A phenylalanine on one of the target's strands is the landmark of this site, where hydrophobic side chains from strands and a helix are bordered by polar and charged loops. The target was hypoxanthine phosphoribosyltransferase from a Saprospiraceae bacterium, and the design was a 94-residue helical minibinder.

Target sequence: MSQTIRLHDKHFTPYLEHVDILAGIERLAEDINSRYSGRVPLVISVLNGAFRFTADLVTFLEIPIEIAFVQIASYAGTSSTGEVNIIRGVDIPVRDRDLILLEDIVDSGRTLHHFCSYLEKEQPRSIRIYSLLRKPDVVQFTLPETSVAFDIPDRFVVGYGLDYDGLGRDLNDIYQLANS

Starting binder: MGDKDLSPEEQREILRLMRRQKRIYDRIAKIFDRFEKENDVKATEEDRQIFELMKKIIEKLQKFWPQLRKSPRYRKLLQVQLALEKFFEKLLSQ

Co-folded model of the target and the binder:
């Protein structure tokens, strides 16, 4: 039974159990298997939090894939500079490829929006986003077709790859910040 | 020949290696968090040691490749680990 946990100065209560998380991931995999049947998509996992989601998702995939990891750096500076979106990771040939972007959570959509714009310049065949979580009430940017396992309220969550100041990523369940 | 199902001992060793990889997950994530917050961060000696540990685990998993390639599930898991190794290696070489 999941119970309230403490990470640093905050308390978190259970929100999504691991079995339900895996069921949601399986639903996303079923969509991928159907949609990309007969193709070999390039799965691009956006670190950091998406690592665990990616590992579990790909085990349900029944089609051949290629996998790459990237990190998209955000700088909390001026709102107008594109130089704050430094892309770190593998140099990826994406021209004429079906791209699947994996994310742990979509909130504003800002980082993914800019990354998708970057990728579009290389003329991929398609781009689609699969995310474990989304906070639909805070999405502010246009994104390609996005499939989501769970829409959640605008609440801070940890676990299953998501952290609070470095802690909580290794939890099997997702926990939400406790009401105070 | 010899590409039969994994023995119980081999399955146990694979699970042990994957558990070791999971336990360093948080350490790897802390490296990524630091690099995200600090645009010109250099890799520390500890970062390189964590990376070398990850590479050793992947190398040990690769010894089971004849058996792993027969299981689509394990094959995809190894694909994920190898892709992560390439990403991490390039990130730390900057």

All structures and changes in binding described here came from computation, and none was measured. Each round made one or more replacements in the baseline, the best binder up to that point.

## Round 1: F87L

The binder with F87L, on its third helix, was predicted to bind less avidly than the starting design. Leucine kept the position hydrophobic but gave up the aromatic ring. Neither binder could be placed reliably on the target, so there were no contacts to explain the difference. F87 stayed.

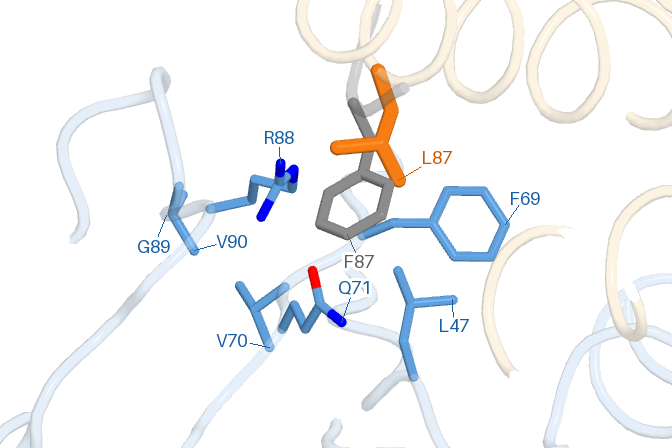
F87L near target L47, F69, Q71 and R88, with the old side chain in gray, the new one in orange and the target's residues in blue. Only one of the repeated predictions is pictured each time, with dashes for its possible hydrogen bonds; some don't hold up in repeat predictions, and the text doesn't count them.

## Round 2: E36D

On the first helix, E36D seemed to help predicted binding. The binder now took up a credible position on the target, with D36 just brushing target N48 and Q71. Aspartate carries the same charge as glutamate on a shorter arm, which may have fitted better beside these amides, although such light contact explains little. This became the baseline.

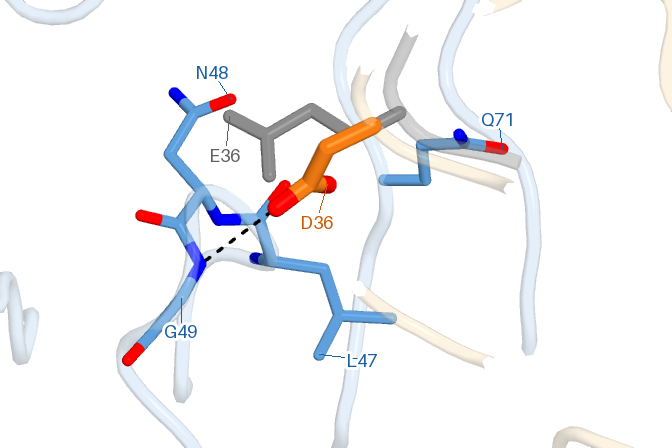
E36D near target N48 and Q71, with the old binder laid onto the new pose.

## Round 3: A83I

As for A83I, the binder ended up binding far worse in the prediction. A83, on helix 3, had rested against target I67 and F69, and with isoleucine there the model found no dependable arrangement. A hydrophobic surface does not always have room for a larger hydrophobic residue: the helix probably lay too close to this strand to admit a branched side chain. Alanine was retained.

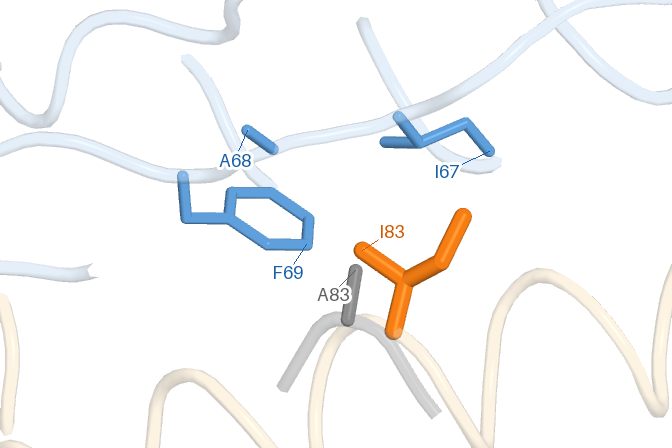
A83I beside target I67 and F69, with the variant laid onto the earlier design's pose.

## Round 4: F32M, L84I and Q94F

With F32M, L84I and Q94F, the binder was expected to bind less avidly than the baseline. F32 on helix 1 had lain against target L47, L84 on helix 3 against target F51 and F69, and the terminal Q94 had grazed target R88. The variant's placement was uncertain. Losing a flat ring or moving the leucine's branch point could each have spoiled a hydrophobic fit, but the effects could not be separated. All three were dropped.

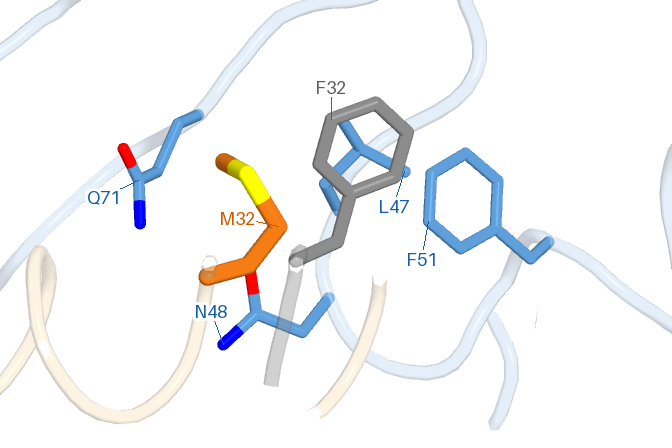
F32M near target L47, N48, F51 and Q71.

## Round 5: V80N, L84Q and K86M

Together, V80N, L84Q and K86M on helix 3 appeared to hurt predicted binding severely. V80 had met target V58, I67 and F69, and L84 had met target F51 and F69, while K86 only skimmed target V90. No reliable complex remained. Amides pressed against a nonpolar patch lose their hydrogen bonds to water and get none in return, a plausible cause even though no replacement was tested alone. The baseline stood.

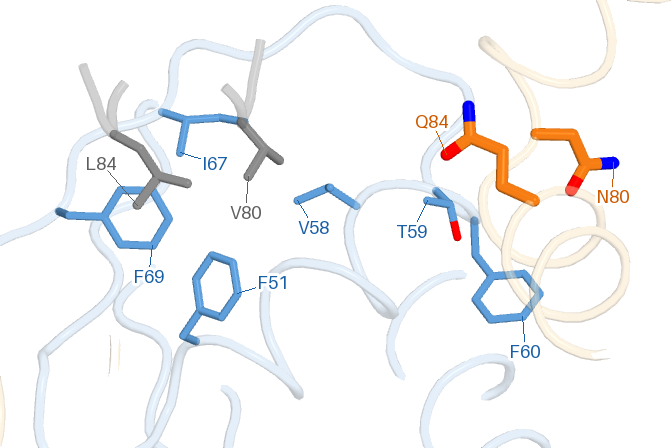
V80N and L84Q near target F51, V58, I67 and F69, with the variant laid onto the earlier design's pose.

## Round 6: K86Y and F87Y

With K86Y and F87Y, the binder came out far worse in modelled binding. K86 had been marginal, but F87 had nestled among target L47, F69, V70, R88 and G89. With two neighboring tyrosines, the binder no longer docked convincingly. The contacts did not reveal whether one tyrosine or the combination was responsible, and the pair was rejected.

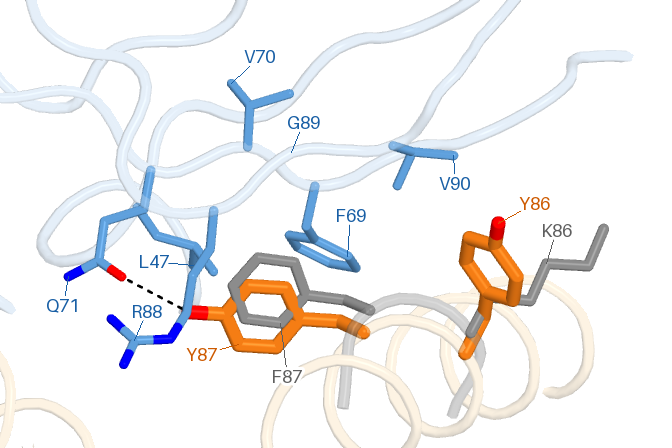
F87Y and K86Y near target L47, F69, R88 and V90.

## Round 7: D36N, N39E and P72R

The binder carrying D36N, N39E and P72R was predicted to bind more avidly than the baseline. Where D36 had made only glancing contact, the neutral N36 settled against target Q71 and A73. In the following loop, N39 had brushed target A73, S74 and R88, whereas the longer E39 lay along target Y75 and hydrogen-bonded to it. On helix 3, R72 reached target E62, where proline had made no lasting contact.

Elsewhere, binder F32 and F35 gained backbone hydrogen bonds with target Q71 and R88, respectively. Binder K76 left target I65, and binder D26 came near the like-charged target D170. The added contacts probably outweighed these costs, and all three replacements were carried forward with shared credit.

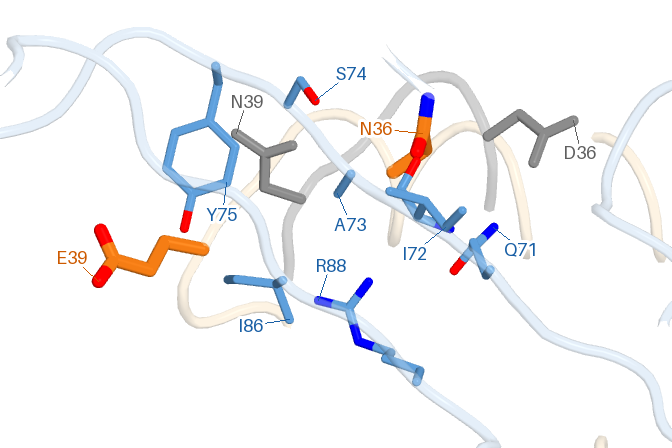
D36N and N39E near target Q71, A73, Y75 and R88.

## Round 8: D26N and F87Y

The pair D26N and F87Y seemed to help predicted binding. On helix 1, N26 removed the negative charge beside target D170 and lightly touched both it and target R169. Y87 kept most of the phenylalanine's contacts, apart from target V70, and added a hydrogen bond to target Q71. Binder A29 and F35 gained backbone hydrogen bonds with target N48 and Y75, respectively, and binder K76 met target T59.

Both replacements were kept, and either might have supplied the gain. F87Y had also been part of the rejected pair in round 6, so that loss may have reflected K86Y or the different baseline. A rejected combination does not rule out each of its members.

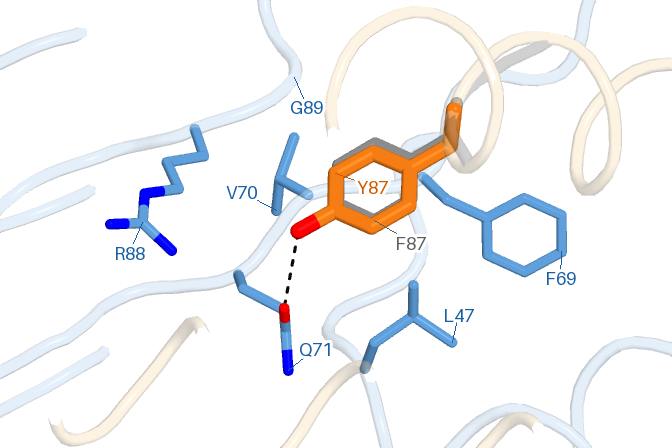
F87Y among target L47, F69, Q71, R88 and G89.

## Round 9: Y25K, E39L and K76I

As for Y25K, E39L and K76I, the computed binding ended up far worse. Y25 on helix 1 had leaned on target F51, and E39 on target Y75. K76 had stretched across target V58, T59 and L61 to hydrogen-bond with the backbone of target I63. The variant could not be positioned with confidence. Isoleucine cannot make that side-chain bond, and lysine is a poor substitute for an aromatic ring, but the cause was not isolated. None was kept.

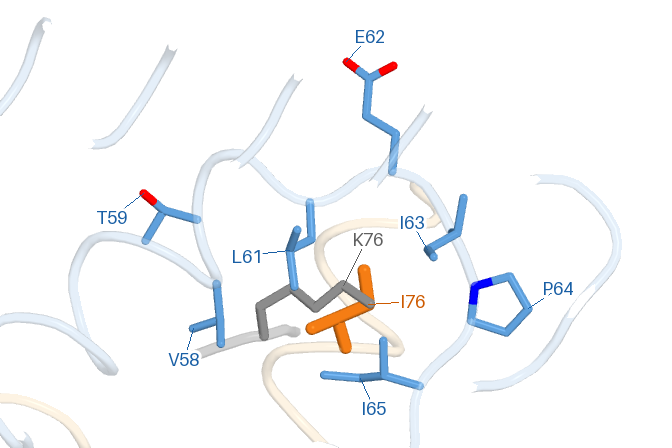
K76I near target V58, T59, L61 and I63.

## Round 10: K22F and L78F

With K22F and L78F, the binder was expected to bind more avidly than the baseline. K22 on helix 1 had scarcely reached target N172, whereas F22 rested against target D170. Position 78 on helix 3 had no persistent target contact in either form. Binder L77 picked up target A55, while binder V80 lost target A55 and V58, and binder F35 lost its bond to target Y75. This mixed exchange did not clearly explain the gain. Both phenylalanines entered the baseline.

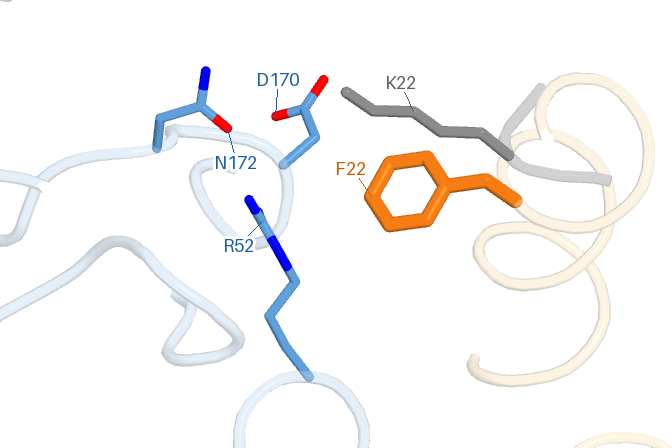
K22F near target R52, D170 and N172.

## Round 11: Q11E and Q21A

On helix 1, Q11E and Q21A appeared to improve predicted binding. Neither position held a steady contact with the target, before or after. However, binder F22 moved from target D170 to target F51 and A55, more natural company for a nonpolar ring. The effect was presumably indirect, perhaps through the shape or seating of the helix. Both were carried forward.

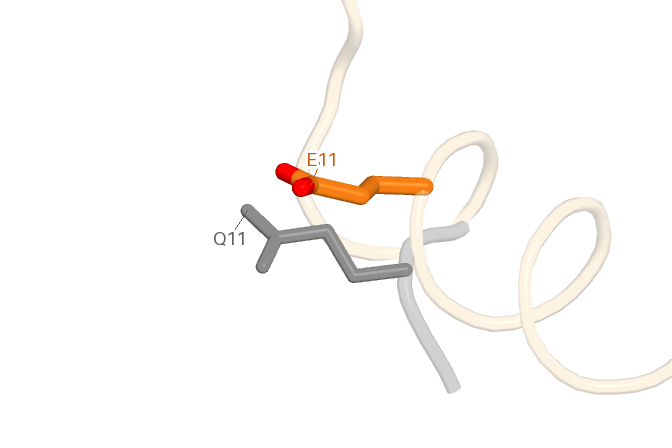
Q11E, with no target residue close enough to be drawn.

## Round 12: A29F

With A29F, the binder ended up far worse in predicted binding. A29 on helix 1 had formed a backbone hydrogen bond with target N48. F29 instead pressed against target L47, N48 and F51, but that bond disappeared. Binder Y25 also lost its contact with target L47 and both its hydrogen bonds to target N48. The added bulk apparently disrupted a close polar fit that was worth more than the new packing. Alanine stayed.

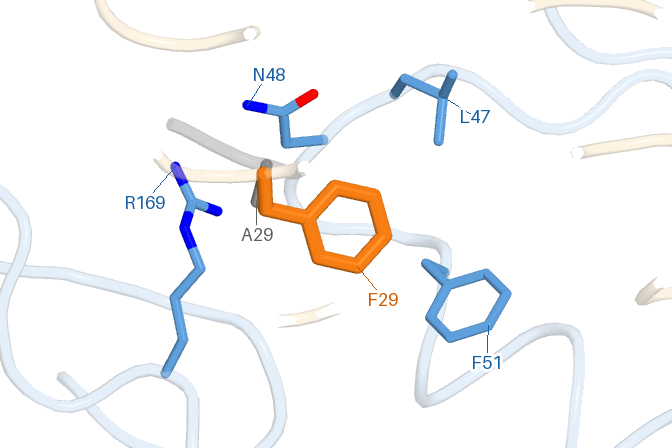
A29F beside target L47, N48, F51 and R169.

## Round 13: F35Y, E38K and L77V

The binder with F35Y, E38K and L77V was predicted to bind far less avidly than the baseline. In the baseline, F35 on helix 1 made backbone hydrogen bonds with target Y75 and R88, the loop residue E38 made one with target Y75, and L77 on helix 3 covered target A55 and T59. The variant had no trustworthy placement. Valine's shorter reach or the charge reversal at 38 might have mattered, but blame could not be assigned. The baseline was unchanged.

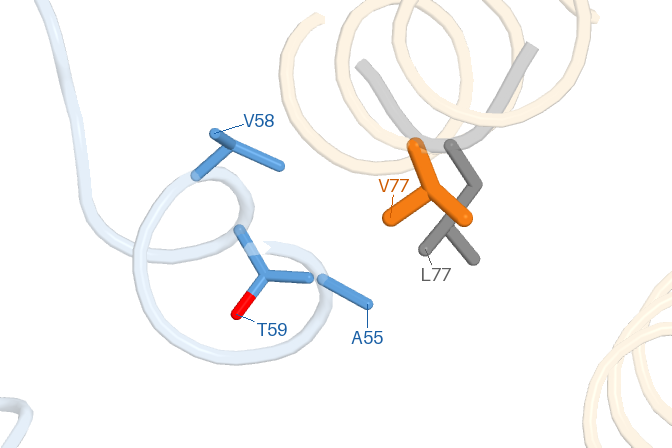
L77V near target A55, V58 and T59.

## Round 14: A29I and F32L

Together, A29I and F32L seemed to hurt modelled binding badly. I29 only grazed target N48 and R169, without alanine's backbone bond to the former. L32 kept the backbone bond to target Q71 but lost the ring's packing against target L47, N48 and Q71. Binder F22 left target A55, and binder Y25 lost target L47 and its bond to the backbone of target N48. The resemblance to round 12 suggested crowding at position 29, though the smaller residue at 32 may have contributed. Both were discarded.

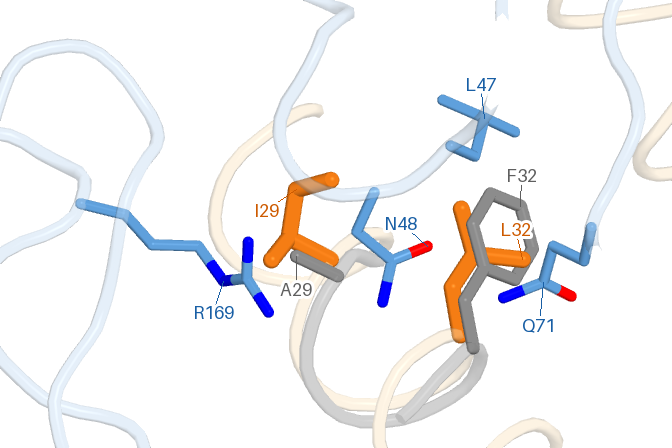
F32L and A29I near target L47, N48, Q71 and R169.

## Round 15: Y25W and K76Q

As for Y25W and K76Q, predicted binding ended up far weaker. W25 still touched target F51 and lay against target N48, but lacked tyrosine's contact with target L47 and its two hydrogen bonds to N48. Q76 bonded to the backbone of target V58 and L61 in place of I63, and lost target T59. Binder Q79 and K90 also lost their packing against target I67 and D91, respectively. Keeping one residue aromatic and the other polar apparently did not preserve the required geometry, and neither replacement was adopted.

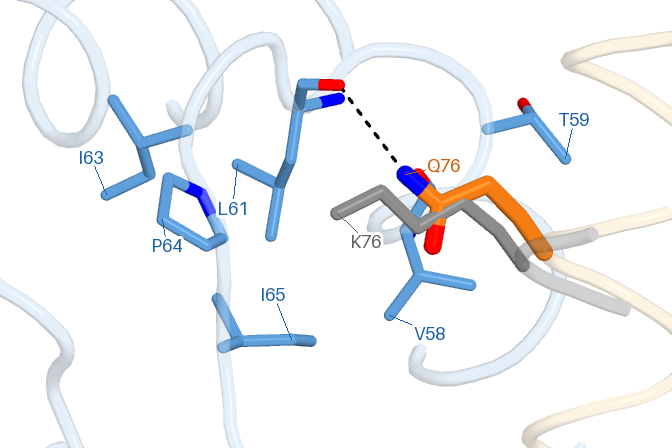
K76Q near target V58, T59, L61 and I63.

## What the target wants

The best design was the baseline from round 11, which had a confidently modelled interface and was predicted to bind far better than the start. It carried Q11E, Q21A, K22F, D26N, E36N, N39E, P72R, L78F and F87Y.

Final binder: MGDKDLSPEEEREILRLMRRAFRIYNRIAKIFDRFNKEEDVKATEEDRQIFELMKKIIEKLQKFWPQLRKSRRYRKLFQVQLALEKYFEKLLSQ

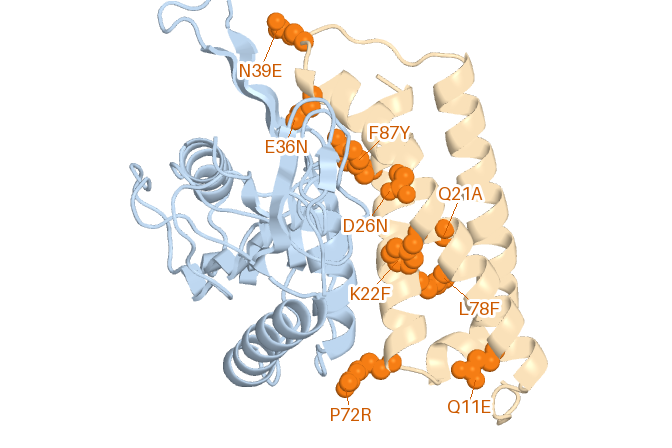
The final complex, with the target in pale blue, the binder in pale orange and the side chains that differ from the start as orange spheres.

The predictions favored hydrophobic cover for target L47, F51, A55, I67 and F69, supplied by aromatic rings at binder positions 22, 25, 32 and 87 and by binder L77, V80, A83 and L84. Positions 29 and 83 did best as alanine, and single replacements at each argued strongly against bulk.

Around that core, the predictions favored well-placed polar groups. Binder tyrosines at 25 and 87 hydrogen-bonded to target N48 and Q71, while binder K76 and Q79 bonded to the backbone of target I63 and I65. Binder N36 and E39 lay along target Q71, A73 and Y75. Binder D33 and K90 formed salt bridges with target R169 and D91, though neither was varied.

On the less direct evidence of combined replacements, the predictions disfavored polar residues at binder positions 80 and 84, a negative charge at 26 beside target D170, and giving up F32, Y25 or K76.